Researcher: The target is a protein from Alphaproteobacteria containing a spore protein YkvP/CgeB glycosyl transferase-like domain, and the binder is a 70-residue minibinder.

Target sequence: MKFVLFYHAITSCWNNGNAHFLRGVARELAALGHSVVVYEPGDGWSRRNAILDGGTDTLAAARRVVSGVEVRQYDEPLDSMLDHALAGADVVIVHEWNAPSLVTAIARRRAAGGAFTLLFHDTHHRAVTAPDQLSPHLDGFDAVLAFGEILRDIYLKQGWARRAFTWHEAADTALFAPAEQASPTDDVVWIGNWGDDERSAEIAEYLIAPAATLRLSGSVFGVRYPEHAIAALRRCGLLYRGWLPNHAVADAFAAARMTVHIPRGPYANALPGIPTIRMFEALACGIPLISAPWRDDEQMFPDGAYLRVSDRHAMREAMSAVLADRDLAASLRQTGLAAIHARHTCRHRVNELMSMIRAIRGDRSQSAEPALSGAVAP

Starting binder: RDKLKALLEKFFRQYGFSDDKELRRQIRRFLKEKGIIDDDDDSDDVDKMIEDFMKEAKEYQRQNDFDDYD

Structure prediction before any mutation:
């Protein structure tokens, strides 16, 4: 089939993880023999800032990860671009993070008789925190792909979509794998943005305070760190290293003995039970993971895949245990890896996606006017 | 104006906010770092500049959706 994907970014991932999952899914679709074209804005925020921090070489590195996938940048005006992009498409996926004008323009073309299956992919808290920004854009979509059951249920309960499916993120296991030569030089790594300051108290509780008490060595990667945050990291002995491109994340995990998970407040509060992509990626690399409180309501991970703690004292104890007990560290690694490879790869998500597409297309074929339409009623 | 948009982009590369009190504090710190205002300057002109920047920063964030996924 021909897949045409509209996402905020695929050649960059400066301030978000959406491109990580997109690259893995696109590559797996191409490996199955599908034609895959991904459209991203030419002047997007993530792309501009990736160039500023890492040069155009980071864009080339991202393109190598998606070999076999066609990537195109677009600008205004949209009409001629969409005429070309949508021609002969079988499936079109539009990510929620796109400009509303793009979402609306694609939906209008589907409603005007476009033959393609049109899917809306939502990986954001906006459905809860700013729902007025979504509803007018969803007319003409065949289904919603929601990154968790709670979000899927919101779309269905509110009547925003006739069909919605749970479609979780996953690890790109082509990039995220255990290092063959695992000789870590650091105790801990944190890969996460400071962002809008919405989890600064949690970062202090679950990373900074335990690191200071245990005198841990470690690195912190991410963007949108103000000077006072960088100073706080330095005071506890952690080294702020700035932005980390996706292709270097597995090496950063291999250099550390453990990592932590600290969910963002808007997602944790509005959409409980949805794991971050960092959880999938860390477990796929075999690094022991210790998490701040979050609820695995969908039972995405088995007991023993990672540790959960409720405060800085429990985090200190869990960190000490991972550093001192090689059997515990090995058990976490093995259980986490097994969980990823059993259920949470990008190939698993492609297989789920293909099943959802078949179900949608089957319903469209059955809902088409039969030769004896007077016998068919809803 | 275009110069304000450039300052807002530089601000959002490093700073973010969860409420107005923190936003005001971060803007003051940023403007001091850029040499636009002096330390402990609390003139009415500085207060107005901070409030104008706050209004524009909120609108810029809303339009550009800087929401970090992880």
């Amino acid at each position: 089939m021909k897949f045409v994907l509209f996402y905020h970014a695929i050649t960059s991932c400066w301030n978000n993880g959406n491109a990580h999952f997109l690259r893995g899914v696109a590559r797996e679709l191409a490996a199955l023999g599908h034609s895959v074209v991904v459209y991203e804005p030419g002047d997007g925020w993530s792309r501009r800032n990736a160039i500023l921090d890492g040069g155009t070489d980071t864009l080339a590195a991202a393109r190598r990860v998606v070999s076999g996938v066609e990537v195109r940048q677009y600008d205004e005006p949209l009409d001629s671009m969409l005429d070309h992009a949508l021609a002969g498409a079988d499936v079109v996926i539009v990510h929620e993070w796109n400009a509303p004008s793009l979402v609306t323009a694609i939906a209008r073309r589907r409603a005007a008789g476009g033959a393609f299956t049109l899917l809306f992919h939502d990986t954001h808290h906006r459905a809860v925190t700013a729902p007025d920004q979504l509803s007018p854009h969803l007319d003409g979509f065949d289904a919603v792909l929601a990154f968790g059951e709670i979000l899927r249920d919101i779309y269905l309960k509110q009547g925003w979509a006739r069909r919605a499916f749970t479609w979780h993120e996953a690890a790109d296991t082509a990039l995220f794998a255990p290092a063959e030569q695992a000789s870590p030089t650091d105790d801990v790594v944190w890969i996460g943005n400071w962002g809008d300051d919405e989890r600064s108290a949690e970062i202090a509780e679950y990373l900074i305070a335990p690191a200071a008490t245990l005198r841990l060595s470690g690195s912190v990667f991410g963007v949108r760190y103000p000077e006072h945050a960088i100073a706080a990291l330095r005071r506890c002995g952690l080294l702020y290293r700035g932005w980390l491109p996706n292709h270097a994340v597995a090496d950063a995990f291999a250099a550390a003995r453990m990592t932590v998970h600290i969910p963002r407040g808007p997602y944790a509060n509005a959409l409980p039970g949805i794991p971050t992509i960092r959880m999938f990626e860390a477990l796929a690399c075999g690094i022991p993971l210790i998490s701040a409180p979050w609820r695995d309501d969908e039972q995405m991970f088995p007991d023993g895949a990672y540790l959960r703690v409720s405060d800085r004292h429990a985090m200190r104890e869990a960190m000490s245990a991972v550093l001192a007990d090689r059997d515990l560290a090995a058990s976490l690694r093995q259980t986490g890896l097994a969980a990823i490879h059993a259920r949470h790869t990008c190939r698993h998500r492609v297989n789920e996606l293909m099943s959802m597409i078949r179900a949608i297309r089957g319903d469209r074929s059955q809902s088409a006017e039969p030769a004896l339409s007077g016998a068919v009623a809803p | 104006r275009d110069k304000l948009k450039a300052l807002l982009e530089k601000f959002f590369r490093q700073y973010g906010f969860s409420d107005d009190k923190e936003l005001r504090r971060q803007i003051r710190r940023f403007l001091k770092e850029k040499g636009i205002i002096d330390d402990d300057d609390d003139s009415d002109d500085v207060d107005k500049m901070i409030e104008d920047f706050m209004k524009e920063a909120k609108e810029y964030q809303r339009q550009n959706d800087f929401d970090d996924y992880d």

What is the site like?

Modeller: It is mostly loops, with exposed aromatics such as the target's Trp45 and Trp97, an acidic stretch from Asp196 to Glu198, and arginines including Arg224 and Arg264. The binder meets it with its first two helices, the loop between them and an acidic tail. All structures and outcomes here are computed, with each swap's effect inferred from a modelled interface rather than measured.

Researcher: Is a candidate with Phe12His + Gly16Ser predicted to lose or gain affinity against the starting baseline?

Modeller: Neither, so the baseline stays. His12 keeps the backbone hydrogen bond to the target's Arg224 but gives up the phenyl ring's contact with Trp45. In the loop, Gly16 only grazes the target, whereas Ser16 hydrogen-bonds to its Asp196. Gains and losses may cancel.

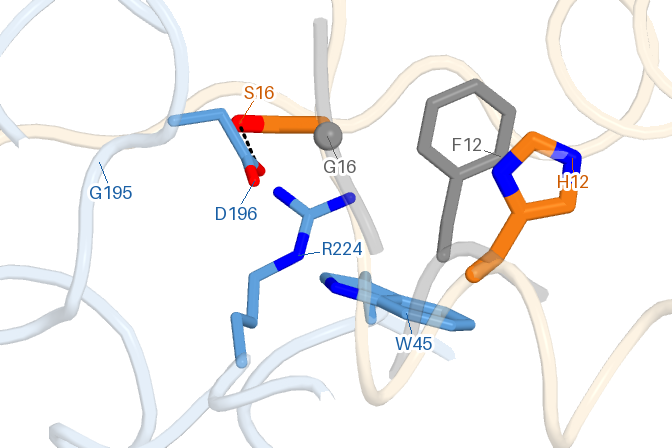
Phe12His + Gly16Ser near the target's Trp45, Asp196 and Arg224, with old side chains gray, new ones orange and target residues blue. These views use one predicted model apiece and draw its polar contacts as dashes; the text counts only contacts that most of the models share.

Researcher: Does Gly16Ser + Phe17Tyr weaken or strengthen predicted binding?

Modeller: It holds steady, and neither swap is kept. Ser16 again bonds to the target's Asp196, while position 17 only skims the acidic stretch with either ring. The binder's Asp67 loses a hydrogen bond to the target's His124, which may offset the serine's contribution.

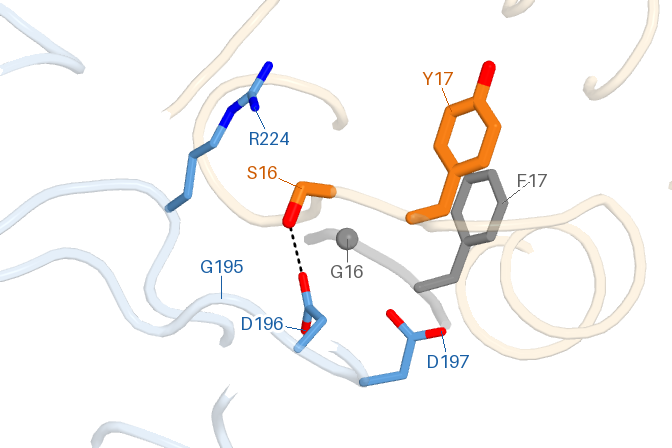
Gly16Ser + Phe17Tyr beside the target's Asp196, Asp197 and Arg224.

Researcher: Is Arg13His + Gly16Val expected to bind worse than the baseline?

Modeller: Yes, far worse, and the model cannot place the binder reliably. Arg13, in the first helix, lies against the target's Trp14 and Leu52, hydrogen-bonds to Asn49 and forms a salt bridge with Asp53. Histidine is shorter and mostly uncharged, so probably cannot do all that. A branched valine could also strain the loop, so the blame is uncertain.

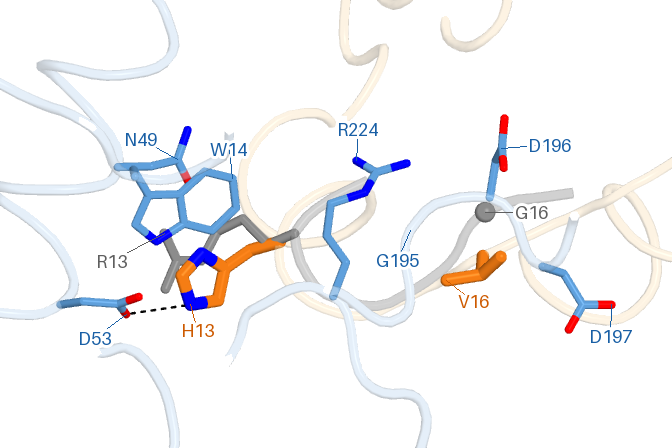
Arg13His + Gly16Val with the target's Trp14, Asn49, Asp53 and Asp196.

Researcher: Does Glu22Phe weaken binding in the model?

Modeller: No, it looks about the same, and the baseline stands. Glu22, in the second helix, sits near the target's like-charged Asp197. Phenylalanine removes that repulsion and rests against Asp197 and Glu198, while the binder's Arg25 and Arg29 pair with Asp197. But its Arg13 loses a backbone hydrogen bond to the target's Arg224, perhaps cancelling the benefit.

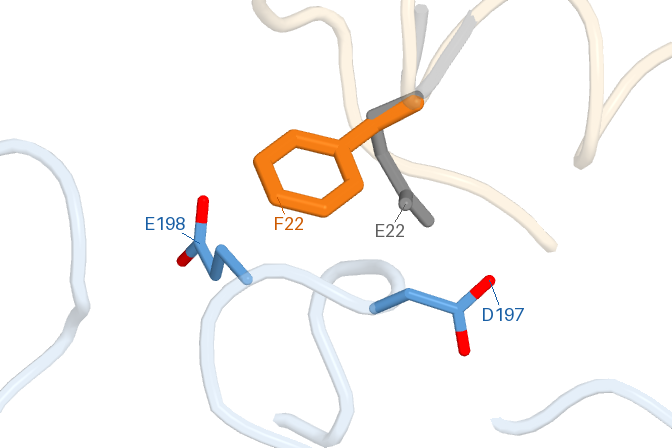
Glu22Phe by the target's Asp197 and Glu198, with the old binder laid onto the new pose.

Researcher: Would Gly16Ser + Phe66Gln lose or gain predicted affinity?

Modeller: It gains, and becomes the baseline. In the tail, Phe66 simply leans on the target's Trp45. Gln66 keeps that contact, adds a hydrogen bond to it, and bonds through its backbone to Arg224. Ser16 again engages the target's Asp196. Since the earlier serine candidates are neutral, the glutamine's amide plausibly helps, though it is not tested alone.

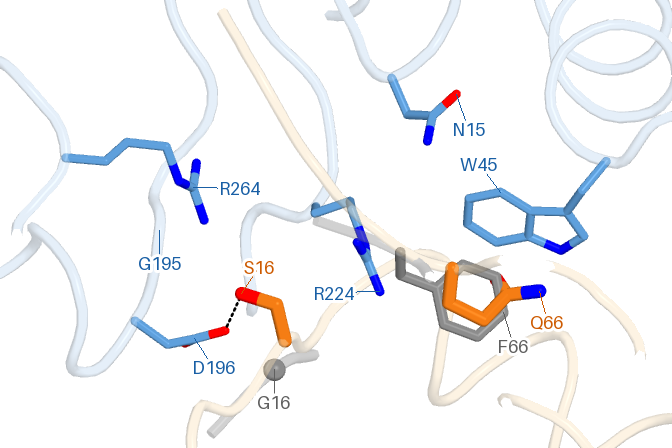
Gly16Ser + Phe66Gln with the target's Trp45, Asp196 and Arg224.

Researcher: Is Gln14Thr expected to weaken or strengthen binding?

Modeller: It weakens predicted binding and is dropped. Gln14, late in the first helix, brushes the target's loop around Tyr225. Threonine settles against Pro226, but the binder's neighbouring Tyr15 loses its backbone hydrogen bond to the target's Arg224, and the tail loses bonds too. A side chain branched so near the backbone may shift this end of the helix.

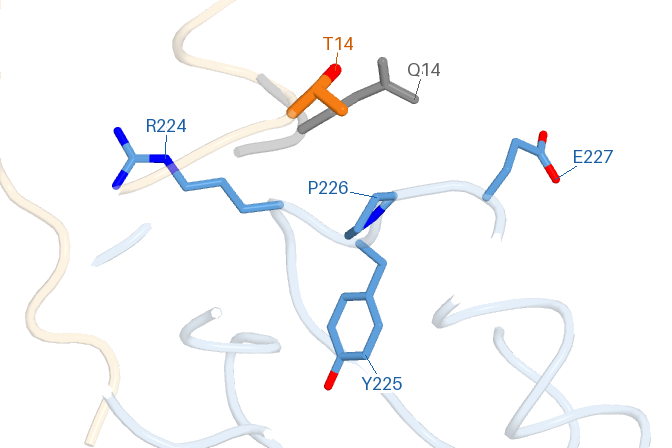
Gln14Thr beside the target's Arg224, Tyr225, Pro226 and Glu227.

Researcher: Is Arg13Met + Asp70Glu a worse binder in the predictions?

Modeller: Yes, much worse, with no dependable binding arrangement. Methionine offers length but no charge for the target's Asp53. Asp70, the binder's last residue, forms salt bridges with the target's Arg199 and Arg264; glutamate preserves the charge but reaches farther. Both candidates lacking Arg13 fare very poorly, which points to it, although each carries another swap.

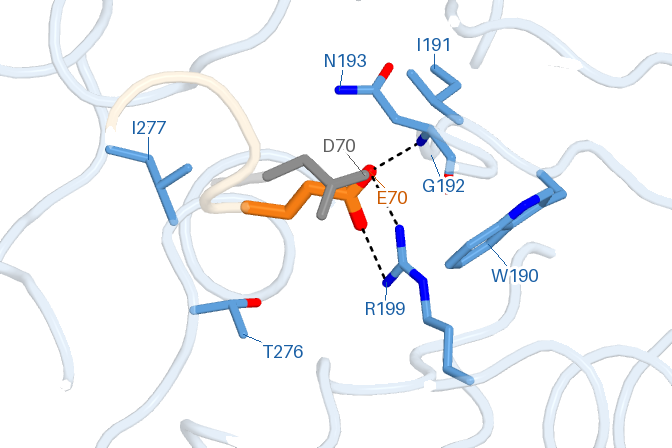
Asp70Glu near the target's Asn193, Arg199 and Thr276.

Researcher: Does Gln14Thr + Glu22Ser weaken modelled binding?

Modeller: No, it looks unaffected, and the baseline stays. Thr14 again meets the target's Pro226, and the binder's Tyr15 again loses its bond to Arg224. Ser22 removes a negative charge beside the target's Asp197, which now pairs with the binder's Arg25. That relief seems to offset the threonine's cost.

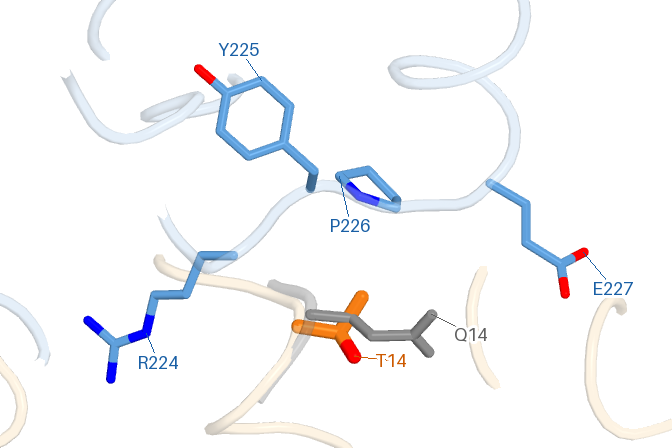
Gln14Thr beside the target's loop from Arg224 to Glu227.

Researcher: Does Phe12His + Asp65Pro lose or gain affinity in the model?

Modeller: It gains a great deal, and both swaps carry forward. Position 12 keeps its backbone bond to the target's Arg224. Asp65 hardly reaches the target in the baseline, but Pro65 sits against its Trp97, and the binder's Asp67 gains contacts with the target's His8 and Asn18. Proline stacks well on aromatic rings and restricts the backbone, so it may organize the tail. His12 appears earlier without a gain, making proline the likelier cause, though neither is isolated.

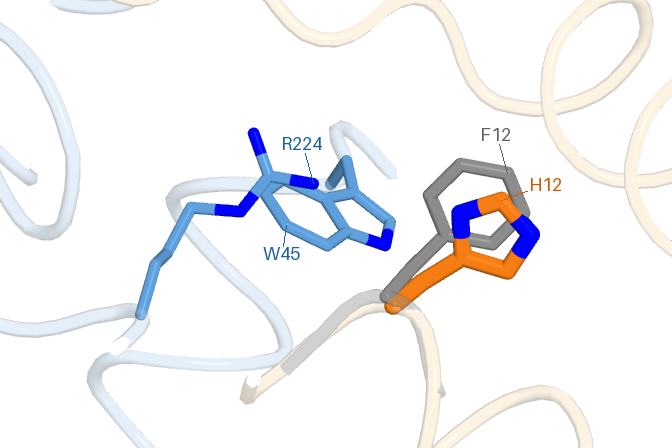
Phe12His near the target's Trp45 and Arg224.

Researcher: Does Gln26His weaken or strengthen the predicted interaction?

Modeller: It strengthens it, giving a new baseline. Gln26, in the second helix, hydrogen-bonds to the target's Asp196, whereas histidine lays its ring against that residue. The target's Asp197 gains a salt bridge with the binder's Arg25 and a backbone bond with its Glu22, while losing a bond to its Ser18. The ring may seat this helix better along the acidic stretch.

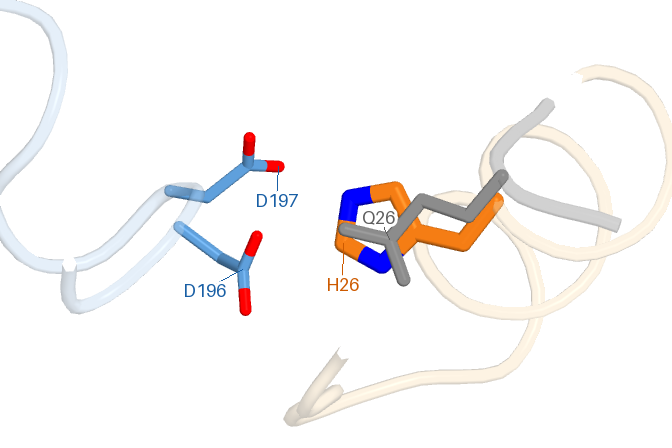
Gln26His beside the target's Asp196 and Asp197.

Researcher: Is Glu9Val predicted to be worse than that baseline?

Modeller: Yes, far worse. Glu9, in the first helix, has no consistent target contact here, and valine only grazes the target's Trp45. Yet the binder's His12 and Arg13 both lose their backbone bonds to the target's Arg224. Valine is a poorer helix former, so the damage may be indirect.

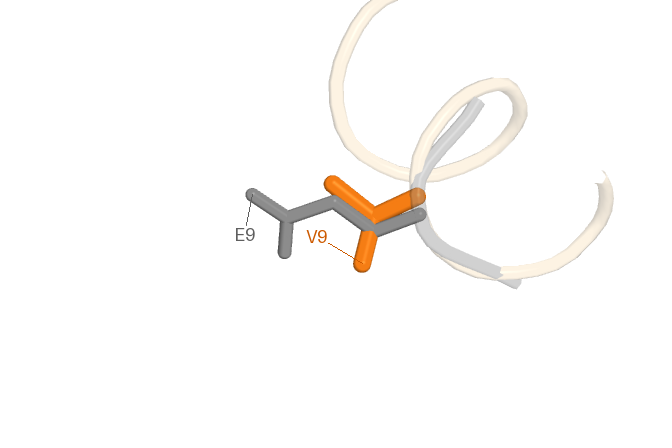
Glu9Val, with no target residue close enough to be drawn.

Researcher: Does Asp2Lys + Glu9Val weaken computed binding?

Modeller: Yes, severely, so the baseline stands. Neither position touches the target consistently, before or after, so direct contacts do not explain it. The binder's Arg13 and Tyr15 lose their backbone bonds to the target's Arg224. Valine alone does similar harm, and reversing the charge at position 2 brings no rescue.

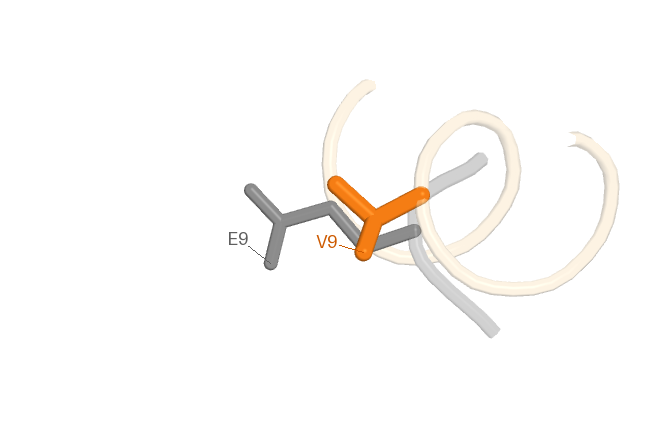
Glu9Val, shown without target residues because none lies near enough.

Researcher: Would Tyr69Asn be expected to lose or gain affinity?

Modeller: Neither, and tyrosine stays. In the tail, Tyr69 nestles among the target's Phe147, Glu169, Tyr267 and Ile277. Asparagine gives up those contacts, keeps the backbone bond to the target's Gly17, and hydrogen-bonds to Asn18 and the backbone of Thr123. The new polar bonds may compensate, so a well-surrounded ring need not be essential.

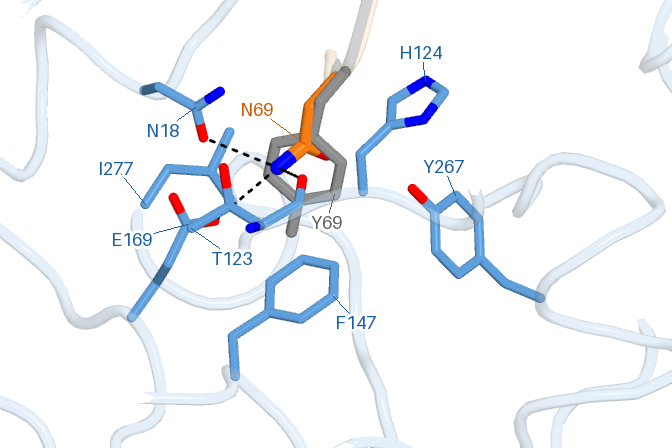
Tyr69Asn among the target's Asn18, Thr123, Phe147, Tyr267 and Ile277.

Researcher: Does His12Ala + Ser18His weaken or strengthen binding in the model?

Modeller: It weakens it, and is not kept. Ala12 retains the backbone bond to the target's Arg224. In the loop, Ser18 hardly reaches the target's Glu198, while histidine touches and hydrogen-bonds to it. These contacts do not account for the decline, and either swap could be responsible.

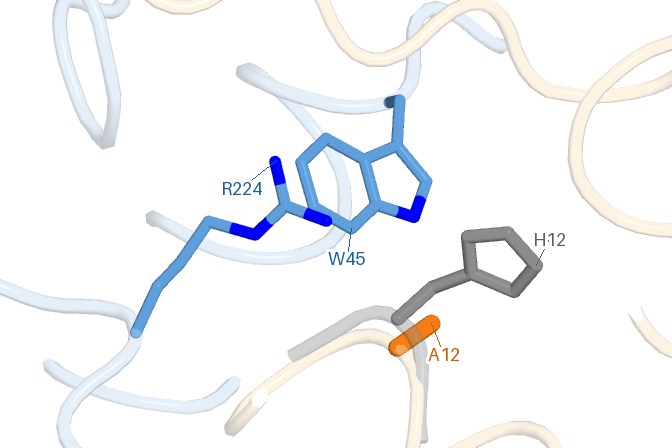
His12Ala near the target's Trp45 and Arg224.

Researcher: Is Glu33Gln + Asn64Gln a worse predicted binder?

Modeller: Yes, by a wide margin, and the binder shifts position. Glu33, in the second helix, touches the target's Glu227 despite their like charges, and glutamine loses that contact. In the tail, Asn64 rests on the target's Trp45 and hydrogen-bonds to Arg48; the longer glutamine keeps only the Trp45 contact. The binder's Arg13 also loses its backbone bond to the target's Arg224. These mild-looking swaps may upset a close fit, but their effects cannot be separated.

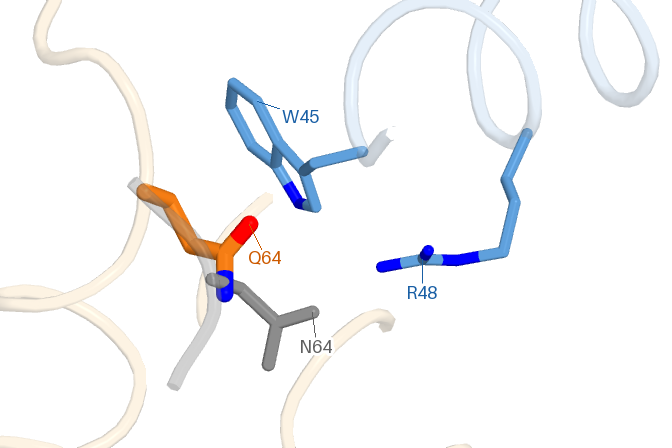
Asn64Gln beside the target's Trp45 and Arg48.

Researcher: Which design comes out best overall?

Modeller: The one carrying Phe12His + Gly16Ser + Gln26His + Asp65Pro + Phe66Gln. It is predicted to bind far better than the start, with a confidently modelled interface.

Final binder: RDKLKALLEKFHRQYSFSDDKELRRHIRRFLKEKGIIDDDDDSDDVDKMIEDFMKEAKEYQRQNPQDDYD

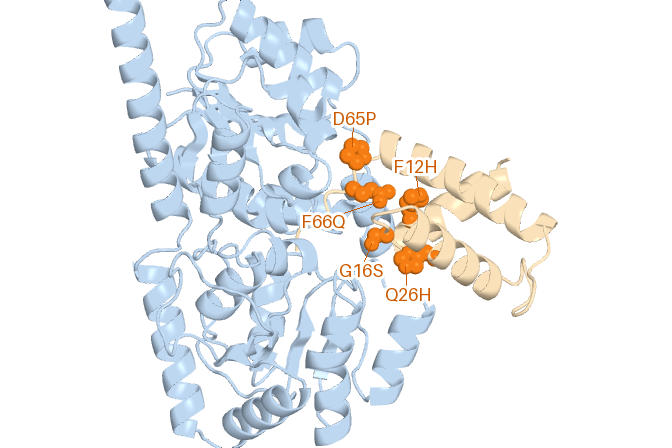
The whole final complex, with the target pale blue, the binder pale orange and side chains that differ from the start as orange spheres.

Researcher: What does this target want from a binder?

Modeller: The predictions favor a long, positive arginine at binder position 13, reaching the target's Asp53, with the backbone at 12, 13 and 15 bonded to the target's Arg224. Along the target's acidic stretch, they favor a small hydrogen-bonding serine at 16 and a histidine ring at 26, with the binder's Arg25 supplying an opposite charge.

In the tail, they favor proline at 65 by the target's Trp97, amides at 64 and 66 by its Trp45, and aspartates at 67 and 70 for hydrogen bonds and salt bridges, though none of these is tested alone. Position 69 accepts tyrosine or asparagine, and 22 tolerates a large uncharged ring.

They argue against replacing Arg13, against valine at 9 or threonine alone at 14 in the first helix, and against changing Glu33 and Asn64 together, however conservative those swaps look.